Substitutions in a nanobody against a Rap1a domain protein

The target is a Rap1a immunity protein domain-containing protein from Hyphomicrobiales.

Target sequence, possibly a single domain: MCAVAPALIGMLASAPAQGRLDDTSDKRSGHGLVRACEAEQAAAASWCAAYLMGIADTLTAFGEGGHKGGLCGAAYQIEDLGETFLTWMRKHPQFLDLDMLAGASLALRERWPCR

Starting nanobody, numbered sequentially like the target: QVQLQESGGGLVAAGGSLRLSCAASGNTSSIEVLGWYRQAPGKERELVASIFVRGFPSYADSVKGRFTISRDNAKNTVYLAMASLKPEDTAVYYCAAIALEPPEDDPDAVETREYWGQGTQVTVSS

Predicted structure:
């Protein structure tokens, strides 16, 4: 005797689609990535290493493919990416207000340049 | 070395439009980011807009939807199209370039260098 319980098919309420507001001041700014990297230096979980590793992998593929705008000869531990970025940003605080990619990419490219 | 020359500033009525130009010369292949900053009297210089050489513009919140940054790579020129101008936009506008260049004493390294234009005055009358 199979008892068939009625299945309530809950409609997945889609989150309201909020268009991107183009607000990069805290979430995509250099300030935001610095906070993420500082949190990881303090042993809190954050997104600094994941973000920087994705950039480093992508730029390494371009640099090793011959594009001078990538990374070349990069050999790093994951922990080195956050420190490279933070050290660079301390020397270039004007990048705090720019999109985080500006400081991230320039820091890595200054450290592992393609000639 | 990179040299930057702004043009296109002037006096305009509120609601009007201006287009600033910044021509880059010298070692322009080293440029990675171009941007516009502004400084109003008694205020700190602030970022208005920036663009990576290969693409993404970014804007201060106060100008989003009104200002557009663009670049003509063939002419090594960056533009700032300013529309719906307000008296609060009155400032000296500076072009800036961020470059990766070898330092003089280590040609195998790179370092980040900043270059600035002399500025162009924008005055928006109420």
């Amino acid at each position: 005797m199979c008892a068939v319980a009625p299945a309530l098919i809950g409609m997945l309420a889609s989150a309201p689609a909020q268009g991107r507001l183009d607000d990069t001041s805290d979430k995509r700014s250099g300030h935001g990535l610095v906070r993420a990297c500082e949190a990881e230096q303090a042993a809190a979980a954050s997104w600094c290493a994941a973000y920087l590793m994705g950039i480093a992998d992508t730029l390494t593929a371009f640099g090793e493919g011959g594009h001078k705008g990538g990374l070349c000869g990069a050999a790093y531990q994951i922990e080195d990416l956050g420190e490279t970025f933070l050290t660079w940003m301390r020397k270039h605080p004007q990048f705090l207000d720019l999109d985080m990619l500006a400081g991230a990419s320039l820091a890595l490219r200054e450290r592992w340049p393609c000639r | 070395q990179v040299q930057l020359q702004e043009s296109g500033g002037g006096l305009v009525a509120a609601g009007g439009s201006l287009r600033l130009s910044c021509a880059a010369s010298g070692n322009t292949s080293s440029i990675e980011v171009l941007g516009w900053y502004r400084q109003a009297p008694g205020k700190e210089r602030e970022l208005v807009a920036s663009i990576f050489v290969r693409g993404f513009p970014s804007y201060a919140d106060s100008v989003k939807g009104r200002f557009t940054i663009s670049r003509d790579n063939a002419k090594n020129t960056v533009y700032l199209a300013m529309a719906s101008l307000k008296p609060e936009d009155t400032a000296v506008y500076y072009c800036a370039a961020i470059a990766l260049e070898p330092p003089e004493d280590d040609p195998d390294a790179v370092e980040t260098r900043e270059y600035w234009g002399q500025g162009t005055q924008v005055t928006v009358s109420s």

All structures and binding effects here come from computation, not measurement.

Trial 1. What follows from changing the binder's Ser58 to Ile in CDR2?

Prediction: Predicted affinity stays about level. Serine has no steady partner, while isoleucine rests against target Leu98 and Asp99. The added contact brings no evident benefit, so the starting design remains the parent, the best design so far and the basis of the next trial.

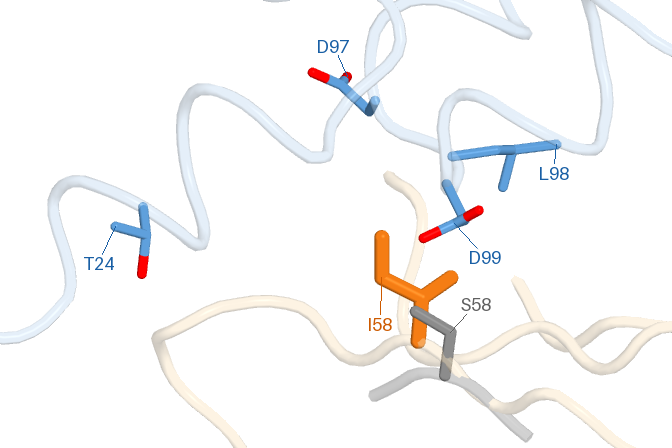
Ser58 to Ile near target Asp97, Leu98 and Asp99, with the old side chain gray, the new one orange and target residues blue. Only one of the repeated predictions is pictured each time, with dashes for its possible hydrogen bonds; the text counts only contacts that most of the models share.

Trial 2. How does Thr112 to His in CDR3 fare?

Prediction: It is predicted to impair binding. Threonine lies against target Trp88 and hydrogen-bonds to Glu110. The variant cannot be placed reliably, perhaps because a ring is too bulky for this site.

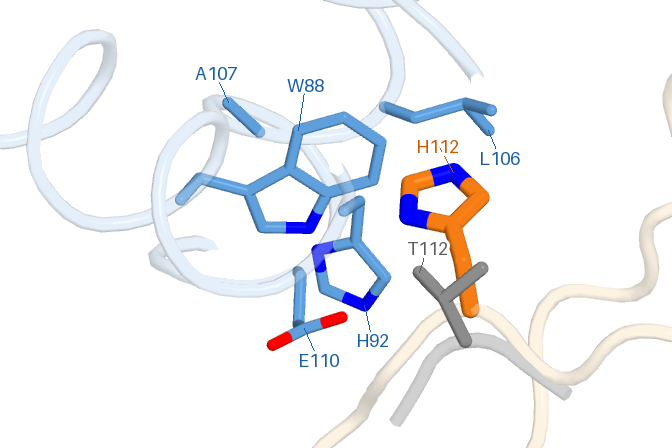
Thr112 to His, overlaid on the parent's pose, with target Trp88, His92 and Glu110.

Trial 3. What is the effect of Val33 to Ala in CDR1?

Prediction: The substitution is predicted to be harmless but offers no gain. Neither side chain touches the target consistently, which may explain the tolerance. The parent keeps valine.

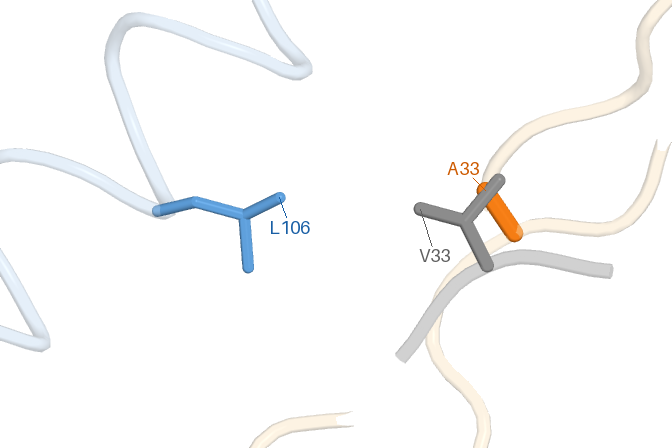
Val33 to Ala beside target Leu106.

Trial 4. What does Phe52 to Gln do in CDR2?

Prediction: Predicted affinity falls. The phenyl ring covers Leu101 and Ala102 on a target helix. Glutamine yields no dependable pose, and its polar amide is probably a poor match for that nonpolar patch.

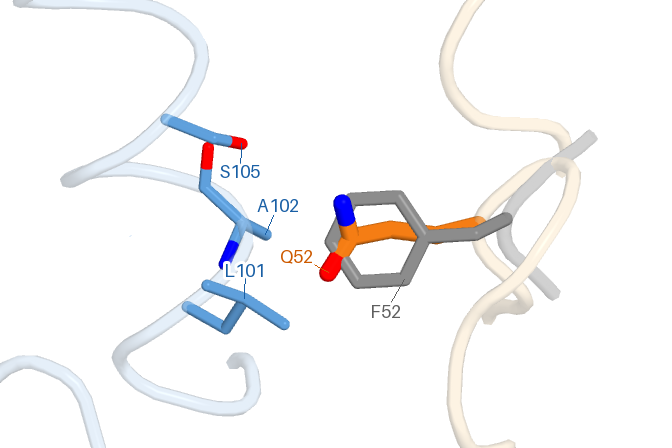
Phe52 to Gln with target Leu101, Ala102 and Ser105.

Trial 5. How does binding respond to Leu100 to Asn in CDR3?

Prediction: The variant is a poorer predicted binder. Leucine nestles against target Leu106 and Arg109, farther along the same helix. With asparagine the binding arrangement is uncertain, plausibly because a polar group cannot replace that hydrophobic packing.

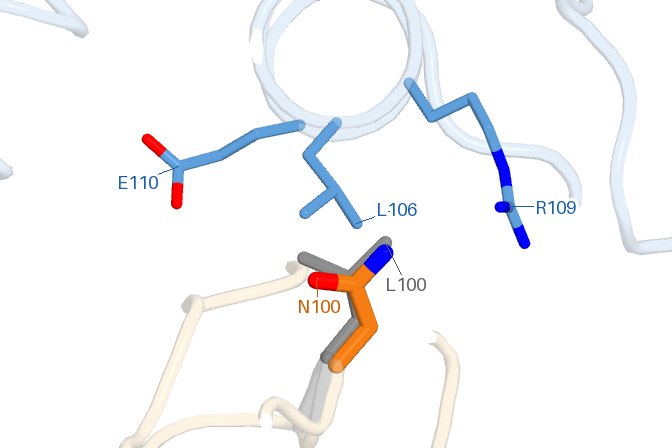
Leu100 to Asn with target Leu106, Arg109 and Glu110.

Trial 6. What comes of combining Phe52 to Tyr and Ser58 to Pro in CDR2 with Asp108 to Glu in CDR3?

Prediction: Predicted binding hardly changes. Tyr52 keeps the ring on target Leu101 and Ala102 and adds a hydrogen bond to Ser105, while binder Pro58 meets target Leu98. Glu108 still lies against target Arg115, but a backbone hydrogen bond replaces the salt bridge. Gains and losses may cancel, and none of the substitutions is retained.

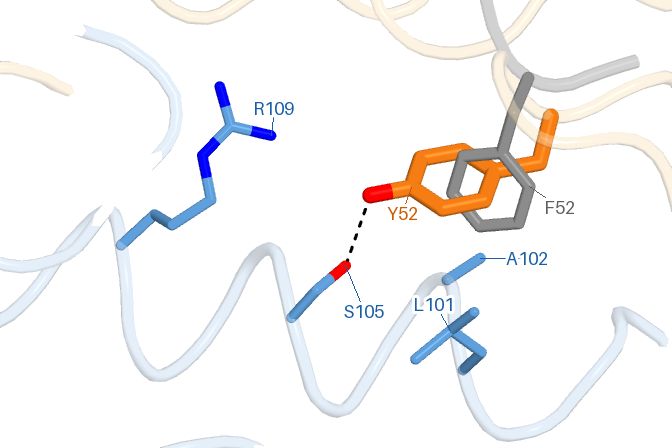
Phe52 to Tyr with target Leu101, Ala102 and Ser105.

Trial 7. What happens with Glu114 to Asp in CDR3?

Prediction: The change is predicted to be neutral, and the parent stands. The shorter acid stops packing against target Gln94 but preserves the hydrogen bond to it, suggesting that this packing contributes little.

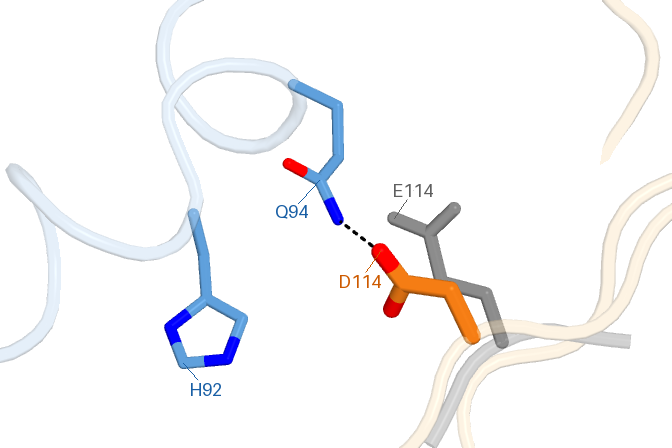
Glu114 to Asp with target His92 and Gln94.

Trial 8. How does Phe52 to Ser compare with the parent?

Prediction: It is predicted to be harmful. The ring that covers target Leu101 and Ala102 is gone, and no trustworthy pose emerges. Together with the glutamine result, this suggests a need for nonpolar bulk here.

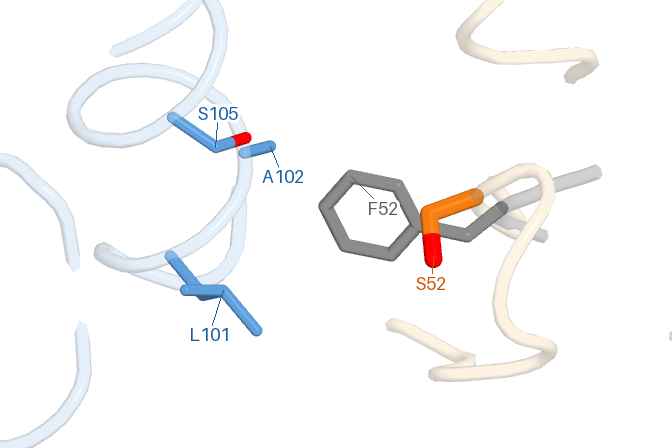
Phe52 to Ser with target Leu101, Ala102 and Ser105.

Trial 9. What follows from Arg54 to Glu in CDR2?

Prediction: Predicted affinity rises, and this variant becomes the parent. Neither residue has a steady target partner, so direct contacts do not explain the gain. The charge reversal might improve longer-range electrostatics.

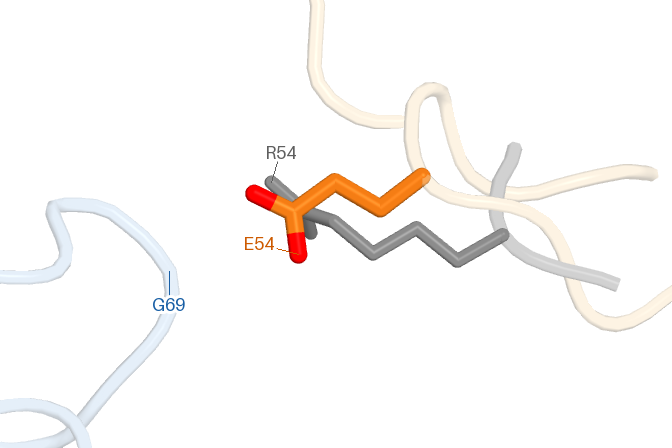
Arg54 to Glu with target Gly69.

Trial 10. What is the joint effect of Val33 to Phe, Phe52 to Tyr and Ser58 to Lys?

Prediction: The combination is predicted to impair binding. Val33 only grazes target Leu106, whereas Phe33 presses on it and on Ala102. The binder's ring at 52 moves from target Ala102 to Leu101, and Lys58, like serine, merely brushes target Asp99. Binder Asp108 gains a salt bridge to target Arg115. The aromatic rings may compete for space, but no single substitution can be blamed.

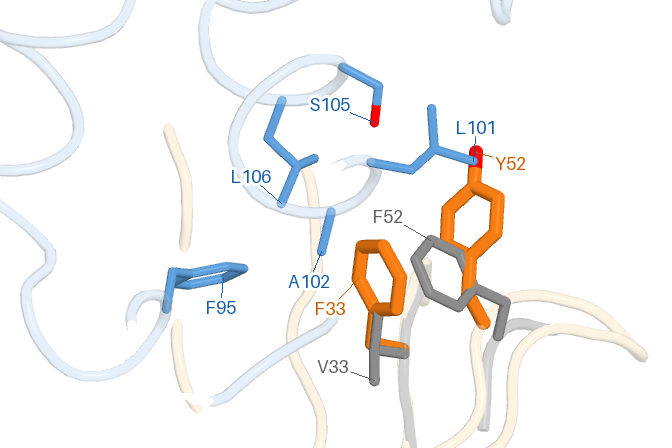
Phe52 to Tyr and Val33 to Phe, with the parent overlaid on the new pose, near target Leu101, Ala102 and Leu106.

Trial 11. What does Arg113 to Lys do in CDR3?

Prediction: Predicted affinity rises sharply, and Lys113 joins Glu54 in the parent. Neither arginine nor lysine contacts the target steadily. Elsewhere, binder Glu32 gains packing against target Arg109, and binder Glu114 against target Phe95. The effect may therefore be indirect, through how the loops settle.

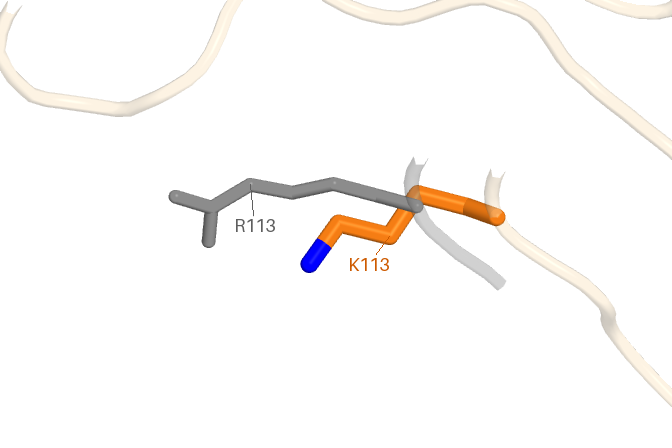
Arg113 to Lys, with no target residue near enough to show.

Trial 12. How do Glu32 to Gln in CDR1, Phe52 to Leu in CDR2 and Glu114 to Leu in CDR3 fare together?

Prediction: They are predicted to improve binding, and all enter the parent. Gln32 stays against target Leu106 but exchanges the salt bridge and packing with Arg109 for a hydrogen bond. Leu52 covers target Leu101 and Ala102, as phenylalanine does. Leu114 gives up target Gln94 and keeps Phe95, a natural partner for a hydrocarbon side chain.

Elsewhere, binder Glu54 now forms a salt bridge with target Arg109, and binder Val33 settles onto target Leu106. Binder Phe56 trades target Asp99 for Arg28, and binder Thr112 loses its packing against target Trp88. The credit cannot be divided among the substitutions.

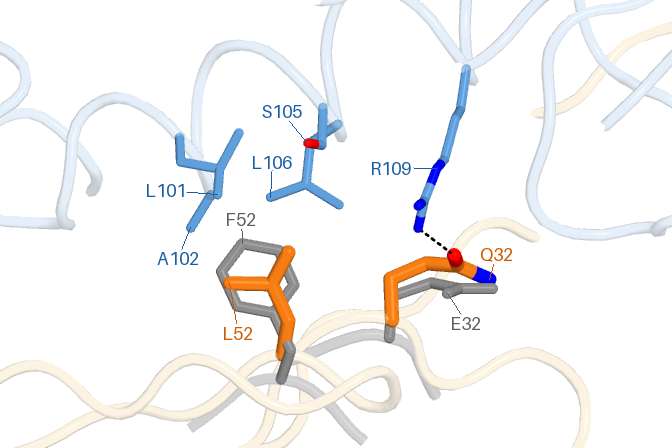
Glu32 to Gln and Phe52 to Leu with target Leu101, Ala102, Leu106 and Arg109.

Trial 13. What is the effect of Thr112 to Tyr?

Prediction: Predicted affinity falls steeply. In this parent, threonine hydrogen-bonds to target Trp88 and Glu110 and touches His92 and Phe95. Tyrosine spreads over target Trp88, Phe95, Leu106 and Glu110, hydrogen-bonding instead to the Leu106 backbone. Binder Leu100 loses target Leu106, and binder Phe56 returns from target Arg28 to Asp99. As with histidine, a ring seems ill suited to a site that fits a small hydroxyl-bearing residue.

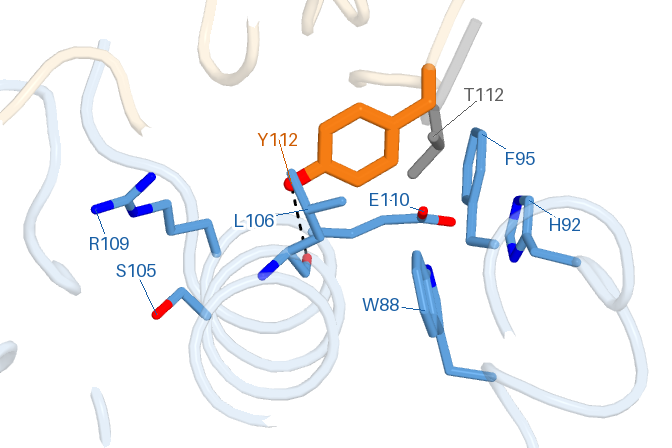
Thr112 to Tyr with target Trp88, Phe95, Leu106 and Glu110.

Trial 14. How does binding respond to Leu114 to Arg?

Prediction: This is a much poorer predicted binder. Arginine abandons leucine's contact with target Phe95 to lie along Gln94 and hydrogen-bond to its backbone. The pose shifts, breaking the hydrogen bond from binder Gln32 to target Arg109 and separating framework Leu47 from target Asp97. Binder Val33 slides from target Leu106 to Phe95 and Leu98. Since acids are tolerated at 114 in the starting design, the trouble may be arginine's length or positive charge.

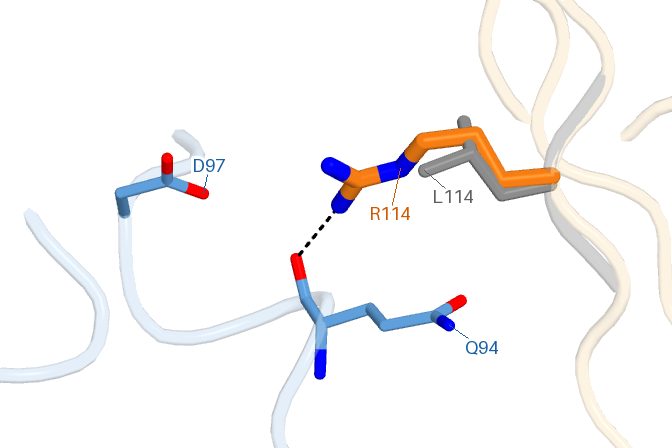
Leu114 to Arg, with the parent overlaid on the new pose, near target Gln94 and Asp97.

Trial 15. What happens with Asp108 to Gly?

Prediction: Predicted affinity is essentially unchanged. Here aspartate only skims target Pro113 and Arg115, so glycine, which makes no lasting contact, probably gives up little. The parent keeps Asp108.

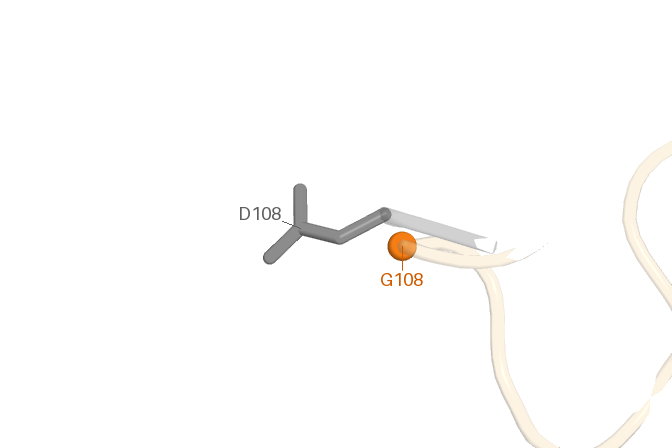
Asp108 to Gly, with no target residue near enough to show.

Trial 16. What comes of Ser58 to Arg?

Prediction: The substitution is predicted to be very harmful. Serine now sits against target Asp99. Arginine reaches across target Ser29, Leu98 and Asp99 and hydrogen-bonds to the backbones of Ser25 and Asp97. Although other contacts also form, binder Glu54 loses its salt bridge to target Arg109, and binder Val33 and Ile98 leave target Leu106 and Leu98, respectively. Accommodating the long, charged chain apparently costs more than it returns.

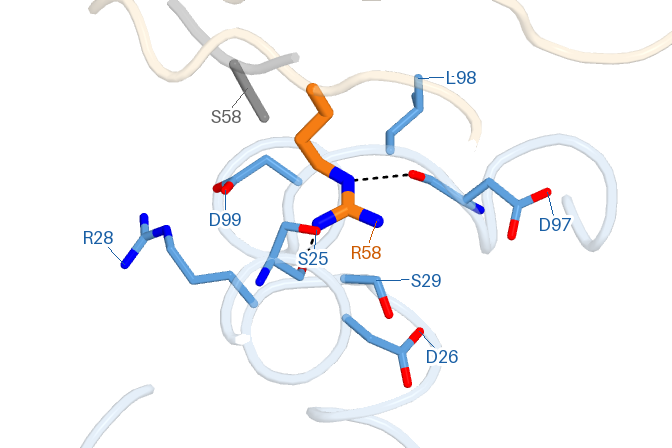
Ser58 to Arg with target Ser25, Ser29, Asp97, Leu98 and Asp99.

The best design comes from trial 12 and is a far better predicted binder than the start, with a confidently modelled interface. It carries Glu32 to Gln, Phe52 to Leu, Arg54 to Glu, Arg113 to Lys and Glu114 to Leu.

Final sequence: QVQLQESGGGLVAAGGSLRLSCAASGNTSSIQVLGWYRQAPGKERELVASILVEGFPSYADSVKGRFTISRDNAKNTVYLAMASLKPEDTAVYYCAAIALEPPEDDPDAVETKLYWGQGTQVTVSS

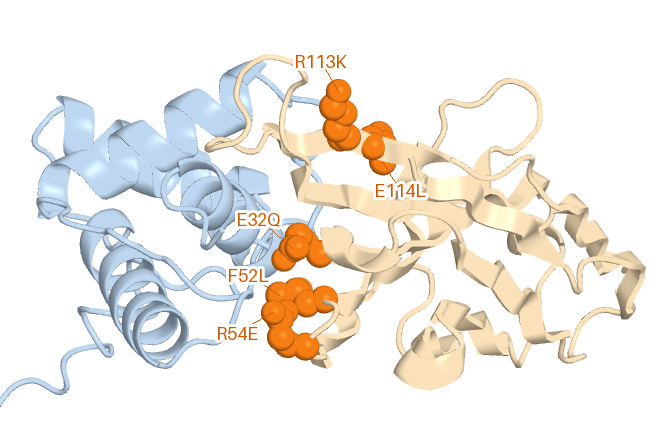
The final complex, with the target pale blue, the binder pale orange and substituted side chains as orange spheres.

The predictions favor nonpolar cover for target Phe95, Leu98, Leu101, Ala102 and Leu106, supplied by binder Val33, Leu47, Ile98, Leu100, Leu114 and a leucine or phenylalanine at 52. They favor a compact hydrogen-bonding threonine at binder position 112, facing target Trp88 and Glu110, and polar or acidic partners for target Arg109, here Gln32 and Glu54. Binder Lys113 is strongly preferred to arginine despite lacking a steady contact, while position 108 appears permissive.

They disfavor small or amide-bearing polar residues at binder position 52, asparagine at 100, rings at 112 and arginine at 58 or 114, even where a larger side chain finds new contacts.